Designing a nanobody against a Balneolaceae response regulator

The target is a response regulator from Balneolaceae, possibly a single domain of it: MEIFIVEDDRVLQLMLKKMVERLGHHVSGTAINGSEATKEIITSTPDLLLMDIQLKDDIDGIQVVESVKKELDIPVIYITGNSDFKFQERANSFGYIDYLIKPISFETLTKSISKVNGIG

The starting nanobody, numbered sequentially along its chain, is: DVQLVESGGGSVQAGGSLRLSCAASGKIRSNYTMGWFRQAPGKEREGVAAGSRITGNTYYADSVKGRFTVSLDNAENTVYLQMNSLKPEDTALYYCAAGRPLLLERWLGGNPAYWGQGTQVTVSS

Predicted starting complex, target first:
Amino acid sequence: MEIFIVEDDRVLQLMLKKMVERLGHHVSGTAINGSEATKEIITSTPDLLLMDIQLKDDIDGIQVVESVKKELDIPVIYITGNSDFKFQERANSFGYIDYLIKPISFETLTKSISKVNGIG
Amino acid sequence: DVQLVESGGGSVQAGGSLRLSCAASGKIRSNYTMGWFRQAPGKEREGVAAGSRITGNTYYADSVKGRFTVSLDNAENTVYLQMNSLKPEDTALYYCAAGRPLLLERWLGGNPAYWGQGTQVTVSS
């Protein structure tokens, strides 16, 4: 799978990239803010989004997914430090495969990614 | 370098069933949506059904909802169209198509990148 990572913490972004690569997947791109993420995702059409909610600009990860899903039909896994139920309800209104609360383990990411209806 | 090859077309009486299949050869991107369009004589081509290869979502034209089912075999790079309760107005040349993973309603209204040659479906009354 080609996986796009949206995460504003560069250390965590690298850690997620290494986890994804350890699973045998490819990181097709990364972004640290919502406006850049939206443009790159729509252009590159990745197979899966790993999406943080809190990002560097005034556009959060749920807004990115809302904008992307107006154009594309691609799956989302949220990986966030935010356990607020209101954020999860907001995210659910646009659909996601999984909603993971940081910190996450390699095992947790593996299980979550395995829920994607992958095609090879 | 990508080829889409349809099969399963034919003639059937109204109320009958047919199953179309379409196999993709060559390298098609794994998240490309696959689906079906049709064109009746003297009419414009119209979208029939679409299936997402990565999400599993499906979308249907109103004229075929409840009668037609799109399904995918991702291991075989193959999309199917099960057509039940066929009507004479379903008579058309049916095309397989593949393209970017757009929102499926927009995908069916658009112009996907890859097209098959078409297979004829004829429904007699």
């Amino acid at each position: 799978m080609e996986i796009f990572i949206v995460e504003d913490d560069r250390v965590l972004q690298l850690m997620l990239k290494k986890m994804v690569e350890r699973l045998g997947h490819h990181v097709s791109g990364t972004a640290i803010n919502g406006s850049e993420a939206t443009k790159e995702i729509i252009t590159s059409t990745p197979d899966l989004l790993l999406m943080d909610i809190q990002l560097k600009d005034d556009i959060d990860g749920i807004q990115v997914v809302e904008s992307v899903k107006k154009e594309l039909d691609i799956p989302v896994i949220y990986i966030t430090g935010n356990s607020d139920f209101k954020f999860q309800e907001r995210a659910n209104s646009f659909g996601y495969i999984d909603y993971l609360i940081k910190p996450i383990s390699f095992e947790t990411l593996t299980k979550s990614i395995s829920k994607v209806n992958g095609i090879g | 370098d990508v080829q889409l090859v349809e099969s399963g077309g034919g003639s059937v009486q109204a109320g009958g069933s047919l199953r179309l299949s379409c196999a993709a050869s060559g390298k098609i991107r794994s998240n490309y949506t696959m689906g079906w369009f049709r064109q009746a004589p003297g009419k414009e081509r119209e979208g029939v059904a679409a299936g997402s290869r990565i999400t599993g979502n499906t979308y249907y034209a109103d004229s075929v909802k409840g009668r037609f089912t799109v399904s995918l075999d991702n291991a075989e790079n193959t999309v199917y169209l099960q057509m039940n309760s066929l009507k004479p107005e379903d008579t058309a040349l049916y095309y397989c198509a593949a393209g970017r993973p757009l929102l499926l309603e927009r995908w069916l209204g658009g112009n996907p990148a890859y097209w098959g040659q078409g297979t004829q479906v004829t429904v007699s009354s």

All structures and changes in binding described here are computed predictions, not laboratory measurements.

After R100Q, the predicted affinity for the target is lower than that of the starting nanobody. Arg100, in the binder's CDR3 loop, hydrogen bonds to the backbone of target Ile42. Glutamine can also donate a hydrogen bond, but it is shorter and uncharged and may not reach. The variant cannot be placed reliably on the target, so the starting nanobody remains the incumbent, the best design so far and the basis for the next.

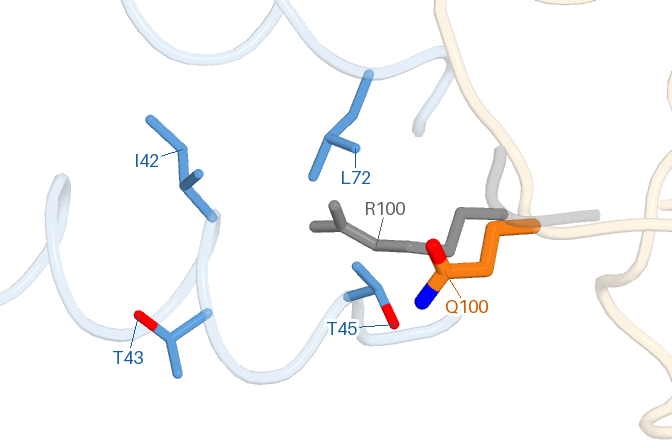
R100Q near target Ile42, Thr43 and Thr45, with the old side chain in gray, the new one in orange and target residues in blue. Throughout, dashed lines are the polar contacts of just the one model drawn; some don't hold up in repeat predictions, and the text doesn't count them.

With R29Y+S52R, modelled target engagement is reduced relative to the incumbent. Arg29 in CDR1 hydrogen bonds to the target backbone at Ser44 and Thr45 and to the Thr45 side chain, while Ser52 in CDR2 only grazes target Asp73. Tyrosine probably cannot reproduce that network, and arginine may be too large for position 52. The new binding geometry is uncertain, and either replacement could be responsible.

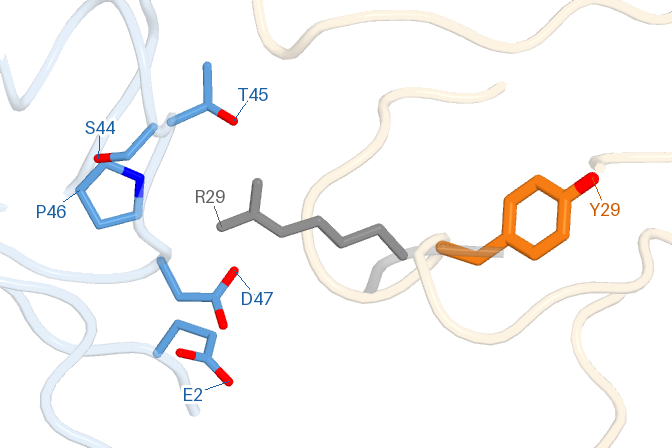
R29Y beside target Ser44, Thr45 and Asp47.

The T55H variant is expected to lose a great deal of affinity. Thr55 in CDR2 hydrogen bonds to target Asp73 and rests against both that residue and Ile74. Threonine offers a hydroxyl and a methyl group in little space, a combination that a histidine ring seems unable to replace. No dependable complex emerges.

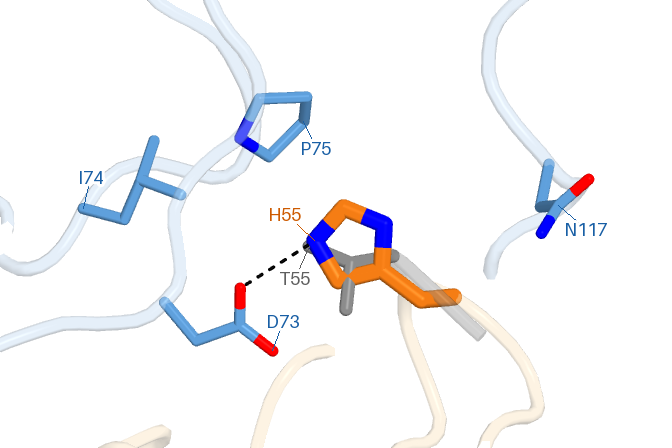
T55H beside target Asp73, Ile74 and Pro75.

Against the target, S30W+T55Y is predicted to perform far worse than the incumbent. Ser30 in CDR1 lies against target Ile119, and binder Thr55 again gives up its fit with target Asp73 and Ile74. The variant has no clear docking position. The histidine result suggests that a ring at position 55 could explain the loss, although the tryptophan may contribute.

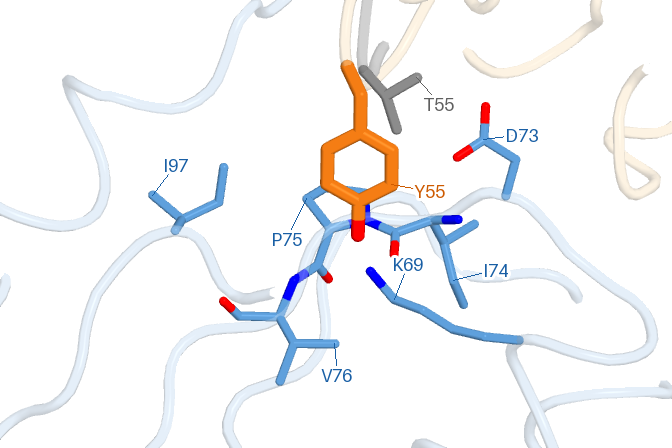
T55Y, laid onto the earlier design's pose, near target Asp73, Ile74 and Pro75.

After L102R+R106S, the computed affinity is much lower. In CDR3, Leu102 only skims target residues 71 to 73, whereas Arg106 forms a salt bridge with target Glu71 and a hydrogen bond to the backbone of target Lys70. Serine lacks the charge and length for that role, which is a plausible cause. However, the complex becomes poorly defined, and the two replacements cannot be judged separately.

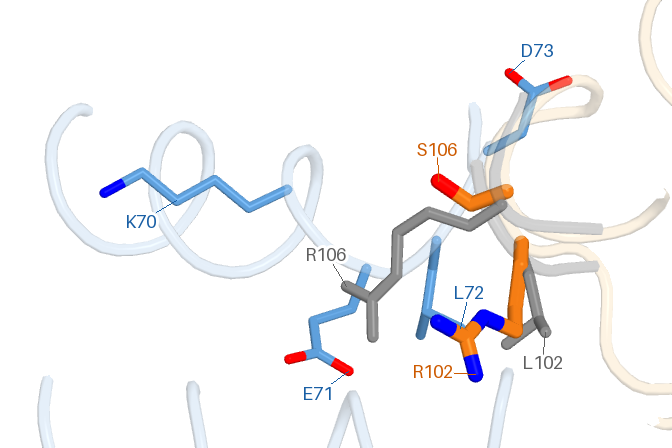
L102R+R106S along target Lys70, Glu71, Leu72 and Asp73.

The predicted effect of N31S is a sharp reduction in target engagement. Asn31 in CDR1 hydrogen bonds to the backbone of target Thr45 and Pro46, and both bonds to and leans on target Asp47. An amide can serve several partners at once, and the shorter serine probably cannot span them. The variant's placement is unreliable, and the starting nanobody is still the incumbent.

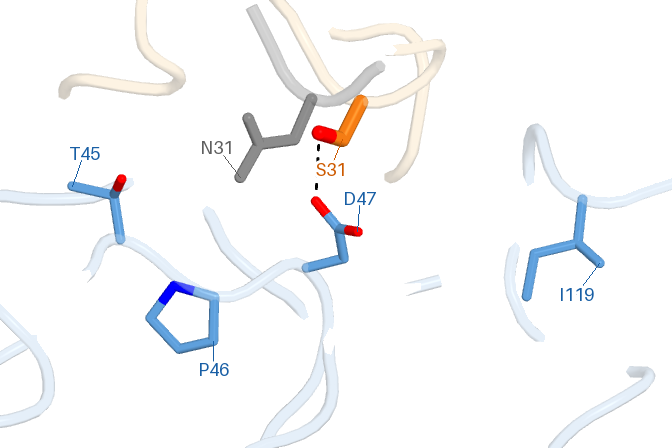
N31S beside target Thr45, Pro46 and Asp47.

The L103V variant is expected to gain affinity. Leu103 in CDR3 contributes a backbone-to-backbone hydrogen bond with target Glu71. Valine keeps this bond and adds packing against target Lys70, Glu71 and Leu72. Because valine branches close to the main chain and favors extended conformations, it may help the loop lie snugly along this stretch. This design becomes the incumbent.

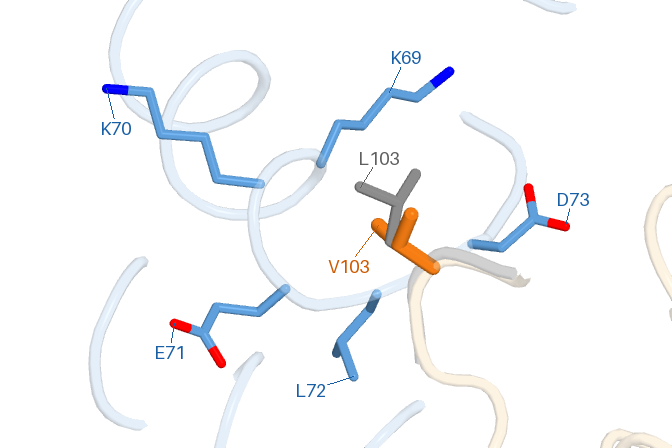
L103V beside target Lys70, Glu71 and Leu72.

In the prediction, P101R performs far worse than the new incumbent. Pro101 in CDR3 nestles against target Thr45 and Ile74, and its backbone hydrogen bonds to that of target Asp73. Arginine puts a long, charged chain in place of a compact ring, probably disturbing both the packing and the loop's shape. No trustworthy binding arrangement is found.

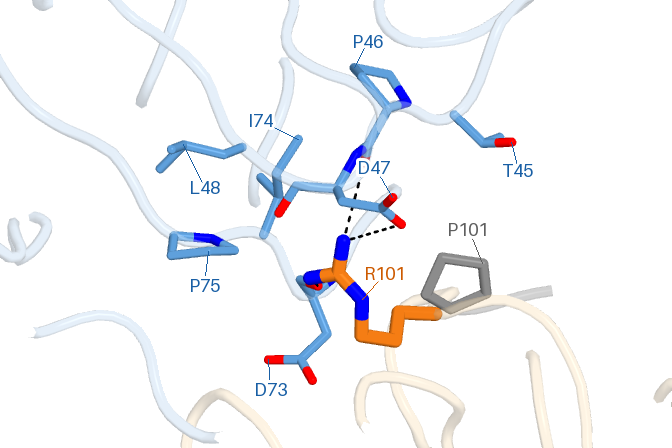
P101R among target Thr45, Asp47, Asp73 and Ile74.

After P101Y, the predicted affinity is much lower. Tyrosine offers a broad surface for packing, but the space that binder Pro101 occupies beside target Thr45 and Ile74 may be too small for it. It also lacks proline's restraint on the backbone. Its own contacts remain uncertain.

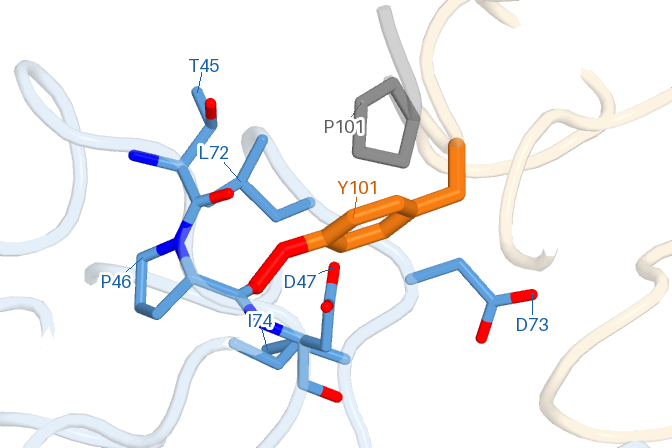
P101Y near target Thr45, Asp73 and Ile74.

With P101L, modelled engagement is greatly reduced relative to the incumbent. Leucine is nonpolar and might seem a natural partner for target Ile74, yet it too yields no convincing complex. With charged, aromatic and aliphatic replacements all disfavored, the likely requirement is proline's small, rigid ring.

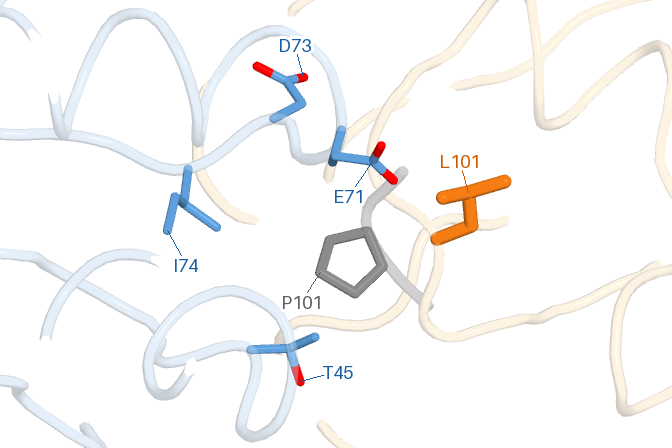
P101L, laid onto the earlier design's pose, near target Thr45, Asp73 and Ile74.

The S52I variant is expected to suffer a large loss of affinity. Binder Ser52 makes only glancing contact with target Asp73, and the variant's orientation is unresolved, so contacts do not explain the result. One possibility, consistent with the earlier design carrying arginine here, is that a larger side chain crowds CDR2.

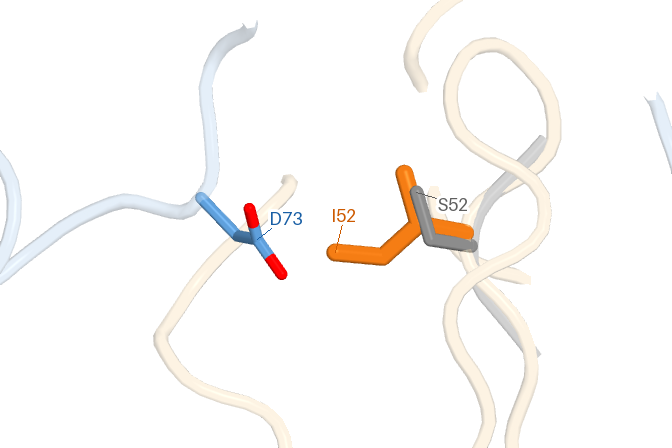
S52I beside target Asp73.

Against the target, N31K+I54Y is predicted to perform worse than the incumbent. Binder Lys31 forms a salt bridge with target Glu2 but gives up asparagine's hydrogen bonds to target Thr45 and Asp47. In CDR2, Tyr54 keeps isoleucine's packing against target Pro75 and Val116 and extends to target Met1, Asp47 and Asn117, while binder Thr55 gains contact with Pro75.

Meanwhile, binder Arg29 loses its hydrogen bonds to target Thr45 and a salt bridge it makes with target Asp47 in the incumbent. The added contacts apparently do not compensate for the disrupted CDR1 network, though neither replacement is tested alone. Both are discarded.

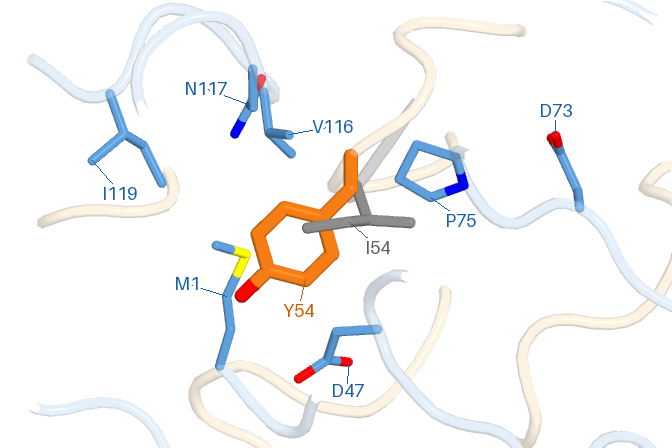
I54Y among target Met1, Asp47, Pro75, Val116 and Asn117.

After S30R, the predicted affinity is higher. In the incumbent, Ser30 just brushes target Asp47, and arginine makes similarly light contact with target Asp47 and Gly118. So small a difference does not account for the gain, although a positive charge near the aspartate may help. S30R joins L103V in the incumbent.

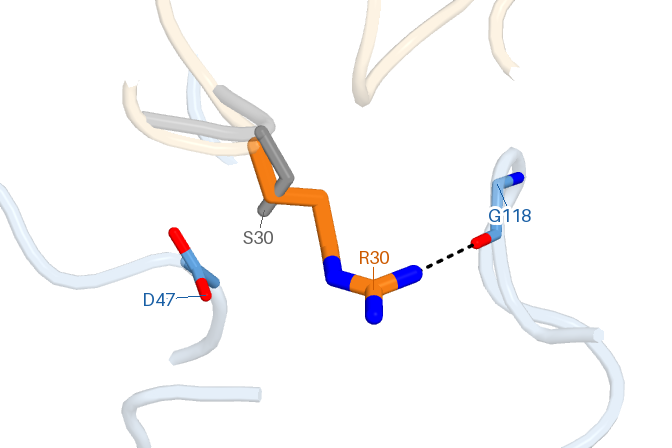
S30R near target Asp47 and Gly118.

With R53P+R106K, modelled engagement improves relative to the incumbent. Pro53 in CDR2 retains the backbone hydrogen bond that arginine makes with target Asn117. Binder Lys106 likewise retains the salt bridge with target Glu71 and the bond to the backbone of target Lys70. Elsewhere, binder Arg30 now settles against target Asp47. Proline may stiffen CDR2, but the unchanged contacts at the two replaced positions leave the cause open. Both replacements are carried forward.

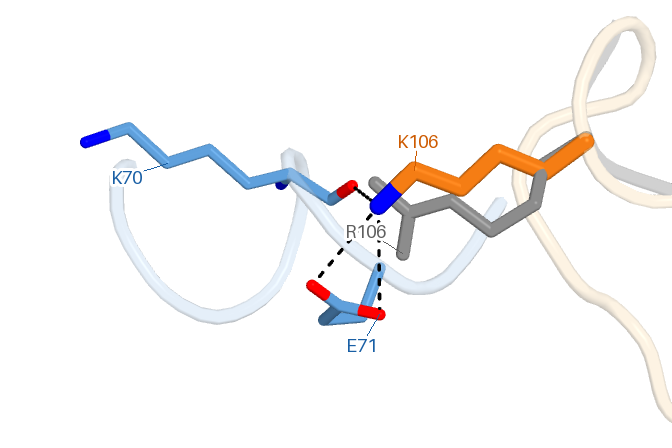
R106K beside target Lys70 and Glu71.

The R29L variant is expected to lose much of the incumbent's affinity. Binder Arg29 hydrogen bonds to target Ser44 and Thr45, whereas leucine has no polar group and finds no lasting contact. Together with the earlier design carrying tyrosine here, this suggests that the site calls for a long side chain with several hydrogen bond donors. Arg29 stays.

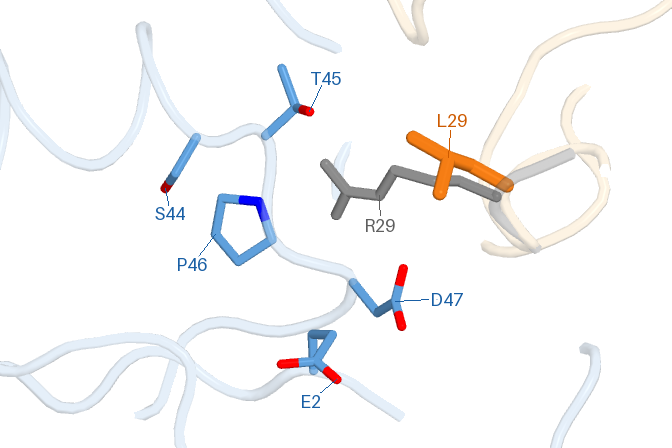
R29L near target Ser44, Thr45 and Asp47.

The best design overall carries S30R+R53P+L103V+R106K. It has a confidently modelled interface and is predicted to bind far better than the starting nanobody.

Its sequence is: DVQLVESGGGSVQAGGSLRLSCAASGKIRRNYTMGWFRQAPGKEREGVAAGSPITGNTYYADSVKGRFTVSLDNAENTVYLQMNSLKPEDTALYYCAAGRPLVLEKWLGGNPAYWGQGTQVTVSS

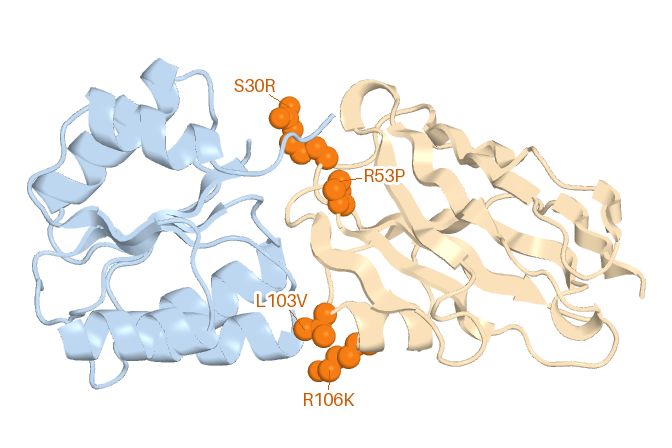
The final complex, with the target in pale blue, the binder in pale orange and the side chains that differ from the start as orange spheres.

The predictions favor a binder that meets target residues 42 to 47 with hydrogen bond donors. On the binder, Arg100 and Arg29 reach the target backbone, Asn31 links that backbone with target Asp47, and Arg30 lies against target Met1 and Asp47.

Along target residues 70 to 75, they favor compact side chains and backbone pairing. The binder supplies rigid Pro101 and branched Val103, with Thr55 and Asn57 hydrogen bonding to target Asp73 and nonpolar Ile54 covering target Pro75 and Val116. Binder position 106 suits a long, positive side chain facing target Glu71, with lysine favored when accompanied by Pro53.

The predictions argue against replacing binder Pro101, adding bulk at positions 52 and 55, or giving up the polar contacts at positions 29, 31, 100 and probably 106. They favor replacements that refine the fit while keeping the existing hydrogen bonds intact.